# Side-chain swaps in an antibody against the quinol monooxygenase YgiN

The starting design was an antibody Fv modelled against a largely helical surface of the bacterial quinol monooxygenase YgiN. All structures and binding effects described here were computed, and none was measured experimentally.

Target sequence: MAQTSTAPVVRMAELEIDPAQLDAYTALLTEEIEASVRIEPGVLALNAVAVKGSPNQIRILEVYADQAAYEAHLKTPHFLKYKSGTAAMVRSLRLIETDPVMLCSKPGKGADACSPATR

Starting design: VH: EVQLVQSGAEVKKPGASVKVSCKASGYTSTYTFAHWVRQAPGQGLEWIGGIFPVYGVTYYRRKFQGRVTMTADTSTSTVYMELSSLRSEDTAVYYCARTRYVGGVVELAFFYWGQGTLVTVSS VL: DVQVTQSPSSLSASVGDRVTITCRSSQSHENTYFPNDLSWYLHKPGKAPQLLIYDASKRASGVPDRFSGSGSGTDFTLTISSLQPEDFATYYCLQYSMFRLTFGQGTKVEIK

Here is the predicted structure of the unmutated complex.
């Protein structure tokens, strides 16, 4: 996980989506996430959820290998398609920078499950 | 080498519309954005809006929303800007500009510029 | 929309001088997503603008190394280390987040 010269970039996005456009937004988000994980080796995780009872409240945990991977991601054609196509659908966005405490998942595709926070 | 060639100068009356074209040559990437920028006499540069032609997405500065339309013809590598309900303060040189696509990313600065098109709105 | 203010609006300088121009933008969520998406342009009357610096600090092809850019987020600086006769022009910054692009008002650099 942690390397001496680079650290993962971990961010939480909080979005409020126009309810009338939620289906269209979700289709674009799904396309973007699938393309990002498939194409960009520096995109380690993009996990999007909707708050129960408030389906237009979207939360995305974003994990990038390092700052360079994050910056490249923001300039890919698939991300720019999503961002441009959804700009009028998003009522608010809050991007929260985070320090990881623990990042774990079950190995399903050959990846190890846990990465402790770097020191 | 990318070159952008714009249509010629126009003289218009208040209330009319103008459509300016910008044709790219020497350029091949479908993932670049096109932008329009103007400079009125004695004023600075003003961004009007842009288009992402491969996906057909447009975005305009709020000041121009409702008066500007940007379109693209990808078969001829040409983008267009149409500005309607012209007023004397729309008298300006209008520039097109384009981004570039390098190494799998879109570099979003304005790397290529057209020669400019003078639009004069006489009143 | 984001407000972008350049400082100074004009300056007088001699060949060989070090010139510093600043660009400050109001805070936006685009500054958070794209903290280095600021570019600098040189503009002379009768000519198209010319890109000097992109991504806050990268020189465009063919731009002399006397031009340098720095900063991130809301505060950026263009420096001309030793002003040359061809550098008398108006300079603009552009904050280019994907869909909210704003030029600074310009800085005219004049011969003293």
């Amino acid at each position: 996980m942690a390397q001496t010269s680079t650290a993962p970039v971990v961010r939480m996005a909080e979005l409020e989506i126009d309810p009338a456009q939620l289906d269209a937004y979700t289709a674009l988000l799904t396309e973007e996430i699938e393309a990002s994980v498939r194409i960009e080796p520096g995109v380690l995780a993009l996990n999007a959820v909707a708050v129960k009872g408030s389906p237009n409240q979207i939360r995305i945990l974003e994990v990038y290998a390092d700052q360079a991977a994050y910056e490249a991601h923001l300039k890919t054609p698939h991300f720019l398609k999503y961002k441009s196509g959804t700009a009028a659908m998003v009522r608010s966005l809050r991007l929260i920078e985070t320090d990881p405490v623990m990042l774990c998942s079950k190995p399903g595709k050959g990846a190890d499950a846990c990465s402790p926070a770097t020191r | 080498e990318v070159q952008l060639v714009q249509s010629g100068a126009e003289v218009k009356k208040p209330g009319a519309s103008v459509k300016v074209s910008c044709k790219a040559s020497g350029y091949t990437s479908t993932y670049t954005f096109a932008h329009w920028v103007r400079q009125a006499p004695g004023q600075g540069l003003e961004w009007i809006g842009g288009i992402f032609p491969v996906y057909g997405v447009t975005y305009y500065r709020r000041k121009f929303q409702g008066r500007v339309t940007m379109t693209a013809d990808t078969s001829t590598s040409t983008v267009y800007m149409e500005l309607s309900s012209l007023r004397s303060e729309d008298t300006a040189v209008y520039y097109c500009a384009r981004t570039r696509y390098v190494g799998g990313v879109v570099e979003l600065a304005f790397f290529y510029w057209g020669q400019g098109t003078l639009v004069t709105v006489s009143s | 929309d984001v407000q972008v203010t350049q400082s100074p609006s004009s300056l007088s300088a001699s060949v060989g001088d070090r010139v510093t121009i600043t660009c400050r933008s109001s805070q936006s969520h685009e500054n958070t997503y794209f903290p280095n998406d600021l570019s600098w342009y040189l503009h002379k009357p009768g000519k198209a603008p010319q890109l000097l610096i992109y991504d806050a600090s990268k020189r465009a092809s063919g731009v002399p190394d006397r031009f340098s850019g720095s900063g991130s987020g809301t505060d950026f600086t263009l420096t001309i280390s030793s002003l040359q006769p061809e550098d008398f022009a108006t300079y603009y910054c552009l904050q280019y987040s994907m869909f909210r692009l704003t030029f600074g008002q310009g800085t005219k650099v004049e011969i003293k």

Residues are numbered sequentially along each chain. Heavy-chain Tyr31 and Tyr101 rested on target Pro77, while heavy-chain Phe33, Phe52 and Val106 gathered around target Leu80. Heavy-chain Tyr55 met target Lys81, and heavy-chain Val57 met target Ser84. Target Lys75 lay against heavy-chain Val105, shared a backbone hydrogen bond with heavy-chain Val106, and formed salt bridges with light-chain Asp37 and Asp55. Light-chain Met98 and Phe99 touched target Lys83, and CDR-L1 reached the target strand carrying Leu93 and Leu95.

Each design was built on and compared with the template, meaning the best design up to that point.

## 1. Heavy-chain Val106Ile/Leu108Tyr

Introduced into the heavy chain, Val106Ile/Leu108Tyr gave a predicted affinity that was severely compromised. In CDR-H3, Val106 had joined its backbone to that of target Lys75 and leaned on target Leu80, whereas Leu108 had only grazed those residues. The variant could not be placed reliably on the target, so its contacts were unknown. Both swaps added bulk, which suggested crowding, but their effects could not be separated.

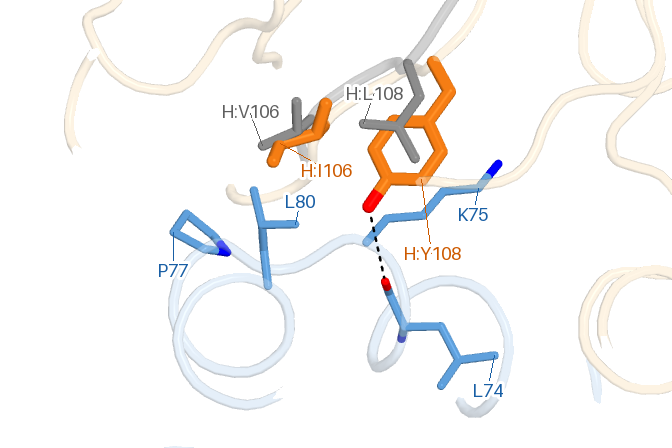
Heavy-chain Val106Ile/Leu108Tyr, with old side chains in gray, new ones in orange, and target Leu74, Lys75, Pro77 and Leu80 in blue. The close-ups each come from a single predicted structure, whose polar contacts are dashed; the text counts only contacts that most of the models share.

## 2. Heavy-chain Gly104Asn

Once heavy-chain Gly104Asn was introduced, the modelled interaction with the target persisted essentially unaltered. Like the glycine, the asparagine only brushed target Thr76 and Pro77, although heavy-chain Val106 gained a contact with that proline. This CDR-H3 position seemed to have room for a side chain but little to offer it, and the template kept glycine.

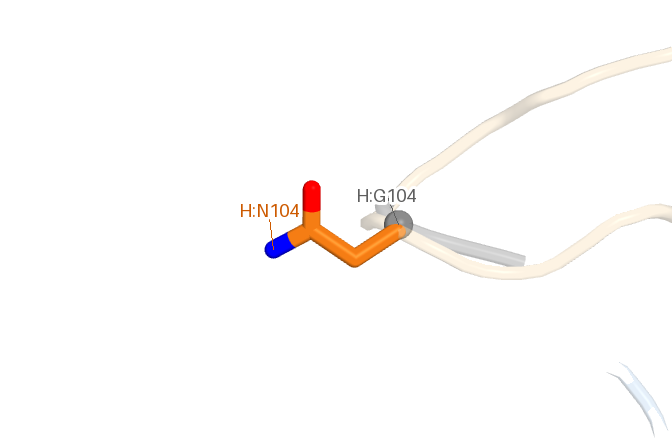
Heavy-chain Gly104Asn, with no target residue near enough to be drawn.

## 3. Heavy-chain Val57Leu

The predicted affinity conferred by heavy-chain Val57Leu roughly equalled that of the template. In CDR-H2, valine had touched target Ser84; leucine reached target Lys81 and Gly85 instead, and heavy-chain Phe52 picked up target Pro77. The longer side chain apparently traded one patch of helix for another of similar value, and the swap was not kept.

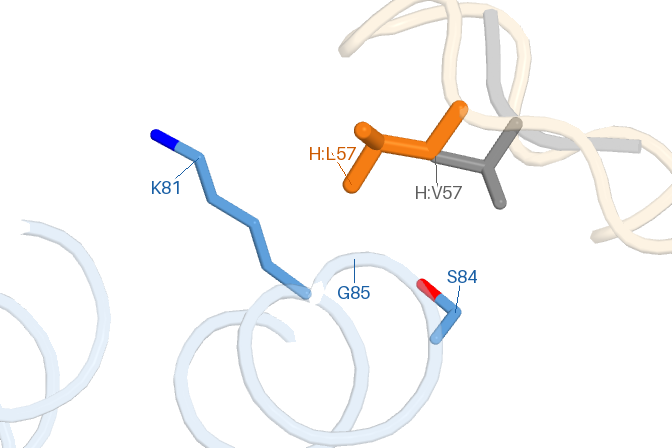
Heavy-chain Val57Leu beside target Lys81, Ser84 and Gly85.

## 4. Heavy-chain Val106Tyr

Once heavy-chain Val106Tyr was introduced, the antibody became a weaker binder in the prediction. No dependable bound arrangement emerged to show what became of the backbone bond to target Lys75 or the contact with target Leu80. A residue held so close by its backbone plausibly had little space for an aromatic ring. Valine stayed.

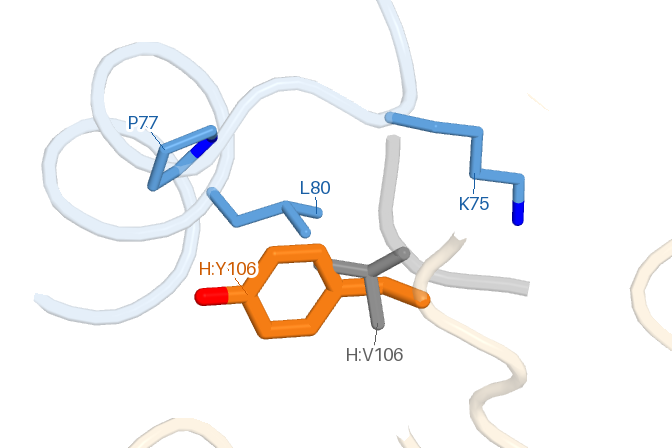
Heavy-chain Val106Tyr with target Lys75, Pro77 and Leu80.

## 5. Heavy-chain Phe33Tyr

Placed in the heavy chain, Phe33Tyr gave a computed affinity that was sharply reduced. The CDR-H1 phenylalanine had lain against target Leu80, and with tyrosine the antibody's position on the target became uncertain. Tyrosine adds only a hydroxyl, but in a snug nonpolar site that group may clash or be buried without a hydrogen-bond partner. Either could have accounted for the loss, and the swap was dropped.

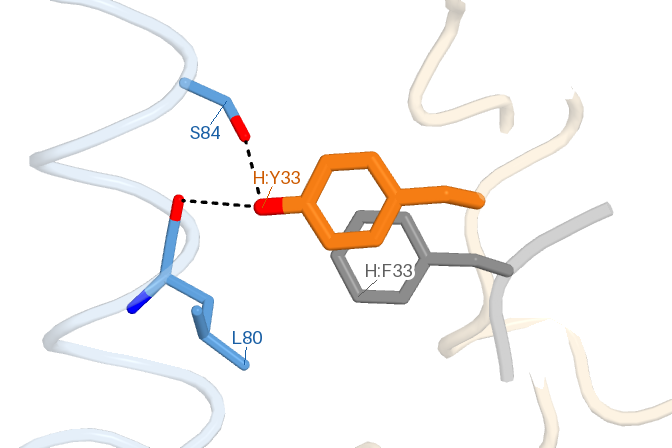
Heavy-chain Phe33Tyr near target Leu80 and Ser84.

## 6. Heavy-chain Val105Leu

With heavy-chain Val105Leu in place, the predicted interaction between antibody and target strengthened. Leucine preserved the valine's contacts with target Ala72 and Lys75 and extended to Thr76, in the adjoining target loop. Its longer nonpolar side chain probably fitted this surface better. The gain came even though light-chain His29 left target Leu93 and light-chain Asp37 lost its salt bridge to target Lys75. This design became the template.

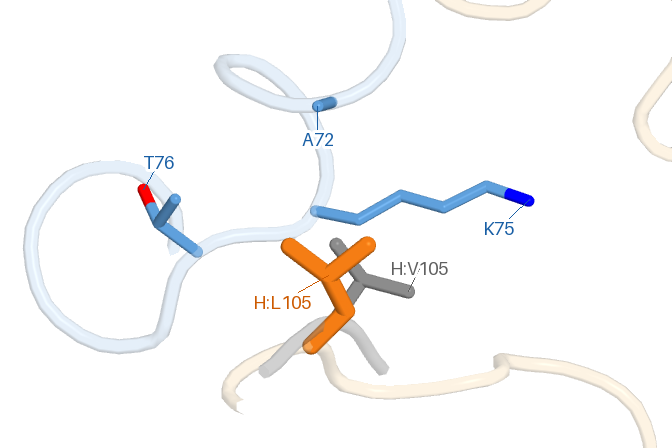
Heavy-chain Val105Leu with target Ala72, Lys75 and Thr76.

## 7. Heavy-chain Phe52Trp

The computed affinity conferred by heavy-chain Phe52Trp was about level with that of the new template. Phenylalanine had touched target Leu80, and the broader indole also covered target Pro77 and Lys81. Meanwhile, heavy-chain Val57 lost touch with target Ser84. The larger ring may have gained surface at its CDR-H2 neighbour's expense, and it was not carried forward.

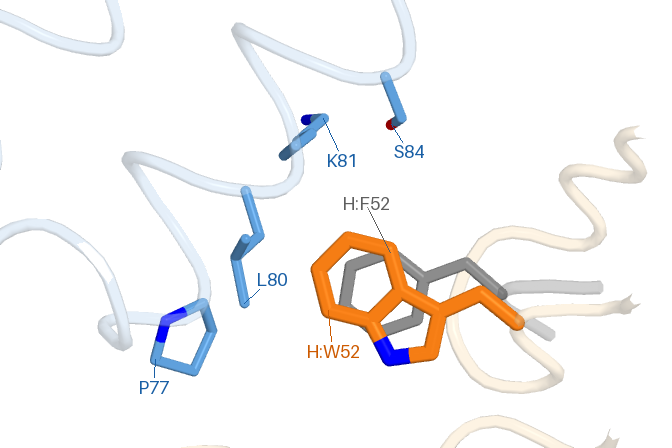
Heavy-chain Phe52Trp with target Pro77, Leu80, Lys81 and Ser84.

## 8. Light-chain Met98Asp

Once light-chain Met98Asp was introduced, the antibody became a tighter binder by prediction. In the template, this CDR-L3 methionine had simply rested against target Lys83, whereas aspartate formed a salt bridge with it. Pairing the lysine's positive charge was the likely benefit, and it seemed to outweigh the lost contact between heavy-chain Leu105 and target Thr76. The swap joined heavy-chain Val105Leu in the template.

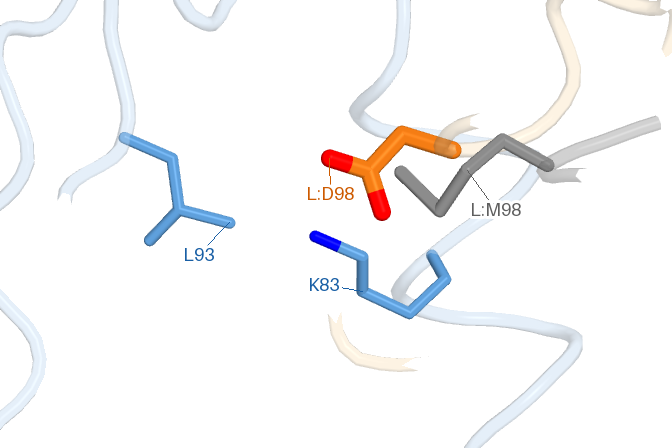
Light-chain Met98Asp near target Lys83 and Leu93.

## 9. Heavy-chain Val57Ile/light-chain Asp37Tyr

Introduced together, heavy-chain Val57Ile/light-chain Asp37Tyr gave a predicted affinity that was improved. The valine by now touched target Ser84 and Gly85, and isoleucine added target Lys81. The aspartate in CDR-L1 no longer had a stable target partner, whereas tyrosine lay against target Lys75, perhaps using its ring to cover the lysine's hydrocarbon stem.

Elsewhere, heavy-chain Leu105 regained target Thr76, heavy-chain Glu107 settled against target Lys75, and light-chain Tyr33 made a backbone hydrogen bond to target Tyr70. Neither swap was tested alone, so the credit belonged to the pair, and both entered the template.

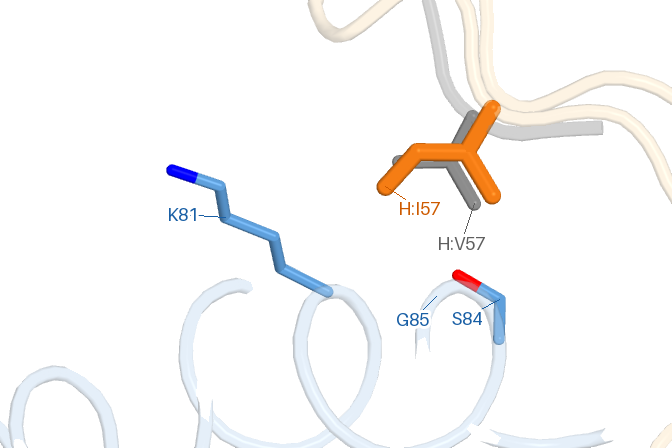
Heavy-chain Val57Ile alongside target Lys81, Ser84 and Gly85.

## 10. Heavy-chain Phe33Ser/light-chain Pro35Leu

Once heavy-chain Phe33Ser/light-chain Pro35Leu was introduced, the modelled interaction weakened. Serine gave up the ring's contact with target Leu80, and light-chain position 35 made no lasting target contact as either proline or leucine. Heavy-chain Phe52 also lost target Leu80 and Lys81, and heavy-chain Ile57 lost that lysine too. New hydrogen bonds from heavy-chain Tyr55 and Tyr59 to the target backbone, at Pro77 and Ser84 respectively, did not compensate. Removal of the ring was a plausible cause, but replacing proline could also have altered CDR-L1. Neither swap was kept.

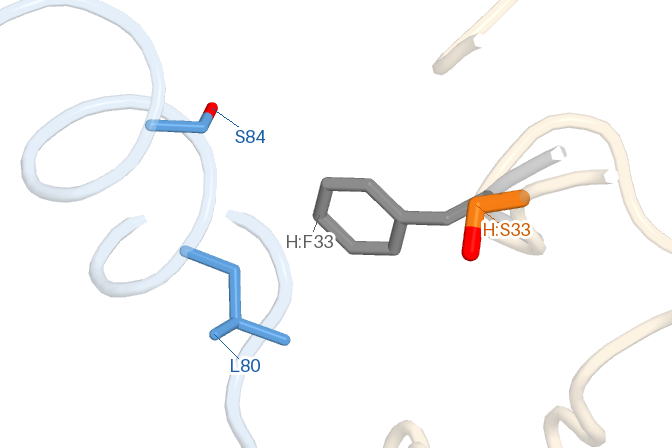
Heavy-chain Phe33Ser with target Leu80 and Ser84.

## 11. Heavy-chain Phe33Asn

The predicted affinity conferred by heavy-chain Phe33Asn trailed far behind that of the template. Asparagine failed to hold target Leu80 or find another partner. Heavy-chain Phe52 and Ile57 both parted from target Lys81, and the backbone hydrogen bond between light-chain Glu30 and target Leu95 disappeared, although light-chain Phe99 gained target Ala87. Such scattered losses from a single swap suggested that heavy-chain Phe33, which was retained, helped seat both chains.

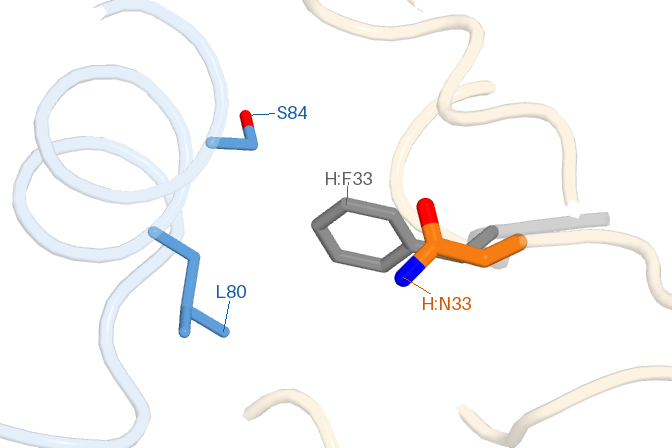
Heavy-chain Phe33Asn with target Leu80 and Ser84.

## 12. Heavy-chain Tyr55Gln

With heavy-chain Tyr55Gln introduced, the antibody was predicted to become a weaker binder. Glutamine maintained the tyrosine's contact with target Lys81 and added a hydrogen bond to target Ser84, while heavy-chain Tyr59 bonded to that serine's backbone and touched target Ala87. However, heavy-chain Phe52 came away from target Leu80, and heavy-chain Ile57 from target Lys81 and Gly85. Hydrogen bonds must compete with water, and these probably did not repay the lost packing. The template kept tyrosine.

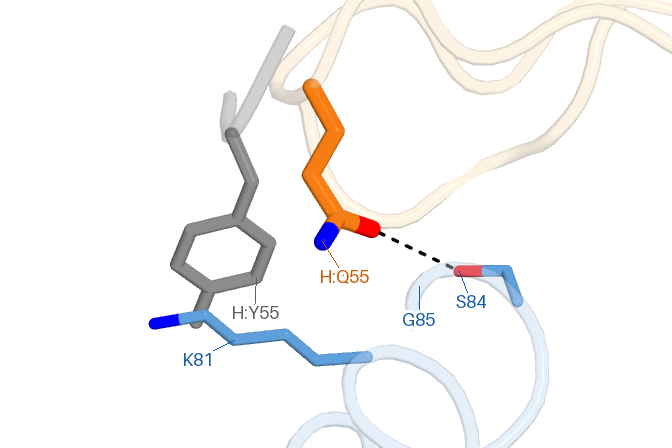
Heavy-chain Tyr55Gln beside target Lys81, Ser84 and Gly85.

## 13. Heavy-chain Ile57Tyr/Leu105Glu

Introduced into the heavy chain, Ile57Tyr/Leu105Glu gave a computed affinity that was compromised. Tyrosine touched the same target residues as isoleucine, but glutamate held only target Lys75, giving up Ala72 and Thr76. Heavy-chain Glu107 no longer packed against target Lys75, light-chain Phe34 left target Lys83, and light-chain Glu30 lost its backbone bond to target Leu95. The contacts pointed to a charged group being a poor substitute for leucine, though the tyrosine could not be cleared. The pair was set aside.

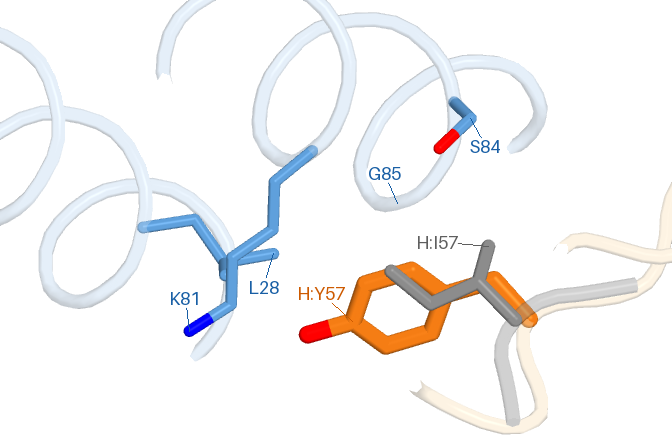
Heavy-chain Ile57Tyr with target Leu28, Lys81, Ser84 and Gly85.

## 14. Light-chain Phe99Asn

Once light-chain Phe99Asn was introduced, the predicted interaction weakened. The CDR-L3 ring had spanned target Leu80, Lys83 and Ser84. Asparagine still touched the serine and hydrogen-bonded to the lysine's backbone, but it no longer reached the leucine. The packing of heavy-chain Glu107 against target Lys75 and the bond between light-chain Tyr33 and target Tyr70 were also lost. A hydrogen bond again seemed worth less than broad aromatic contact, and phenylalanine remained.

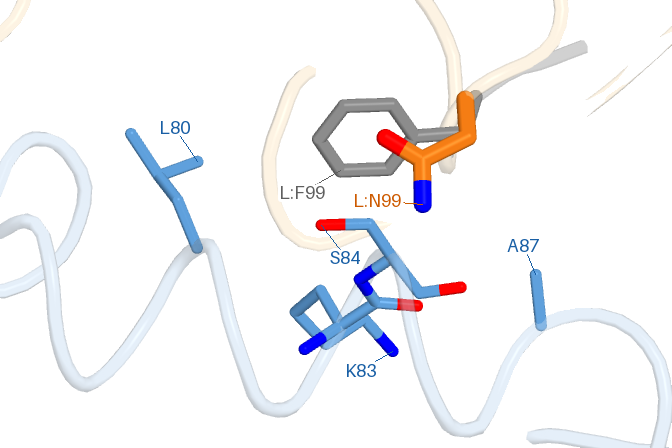
Light-chain Phe99Asn with target Leu80, Lys83, Ser84 and Ala87.

## The best design and what the target favors

Design 9 was the best overall, carrying heavy-chain Val57Ile/Val105Leu and light-chain Asp37Tyr/Met98Asp. It was predicted to bind far better than the starting design, and its interface was modelled with confidence.

Final design: VH: EVQLVQSGAEVKKPGASVKVSCKASGYTSTYTFAHWVRQAPGQGLEWIGGIFPVYGITYYRRKFQGRVTMTADTSTSTVYMELSSLRSEDTAVYYCARTRYVGGLVELAFFYWGQGTLVTVSS VL: DVQVTQSPSSLSASVGDRVTITCRSSQSHENTYFPNYLSWYLHKPGKAPQLLIYDASKRASGVPDRFSGSGSGTDFTLTISSLQPEDFATYYCLQYSDFRLTFGQGTKVEIK

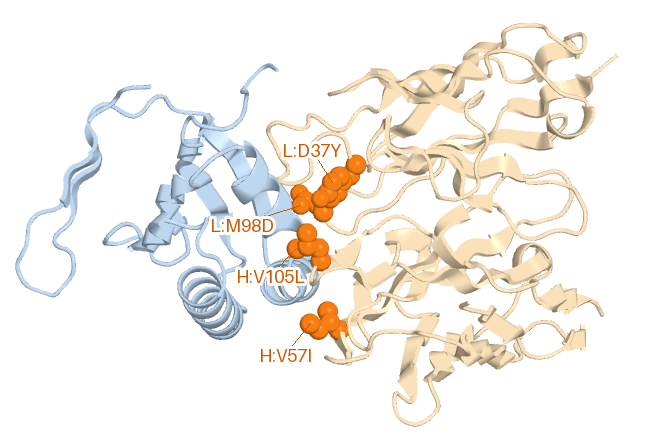
The whole final complex, with the target in pale blue, the antibody in pale orange, and side chains that differ from the start as orange spheres.

The predictions favored a nonpolar core around target Leu80, with phenylalanine at heavy-chain 33 and light-chain 99 and a compact valine at heavy-chain 106. Beside that core, they favored leucine at heavy-chain 105, over target Ala72, Lys75 and Thr76, and tyrosine at heavy-chain 55, against target Lys81. Light-chain Tyr33 and Phe34 also made broad contacts, but were never varied.

Charge was favored in particular places. Aspartate at light-chain 98 suited target Lys83, while target Lys75 paired with heavy-chain Glu107 and light-chain Asp55. Beside Lys75, tyrosine at light-chain 37 was preferred to aspartate, at least together with isoleucine at heavy-chain 57. Extra size alone brought no predicted gain at heavy-chain 52, 57 or 104.

The changes to avoid, by these predictions, were replacing heavy-chain Phe33, even with tyrosine, adding bulk around heavy-chain Val106, and trading well-seated aromatic rings for smaller polar side chains, even when new hydrogen bonds formed.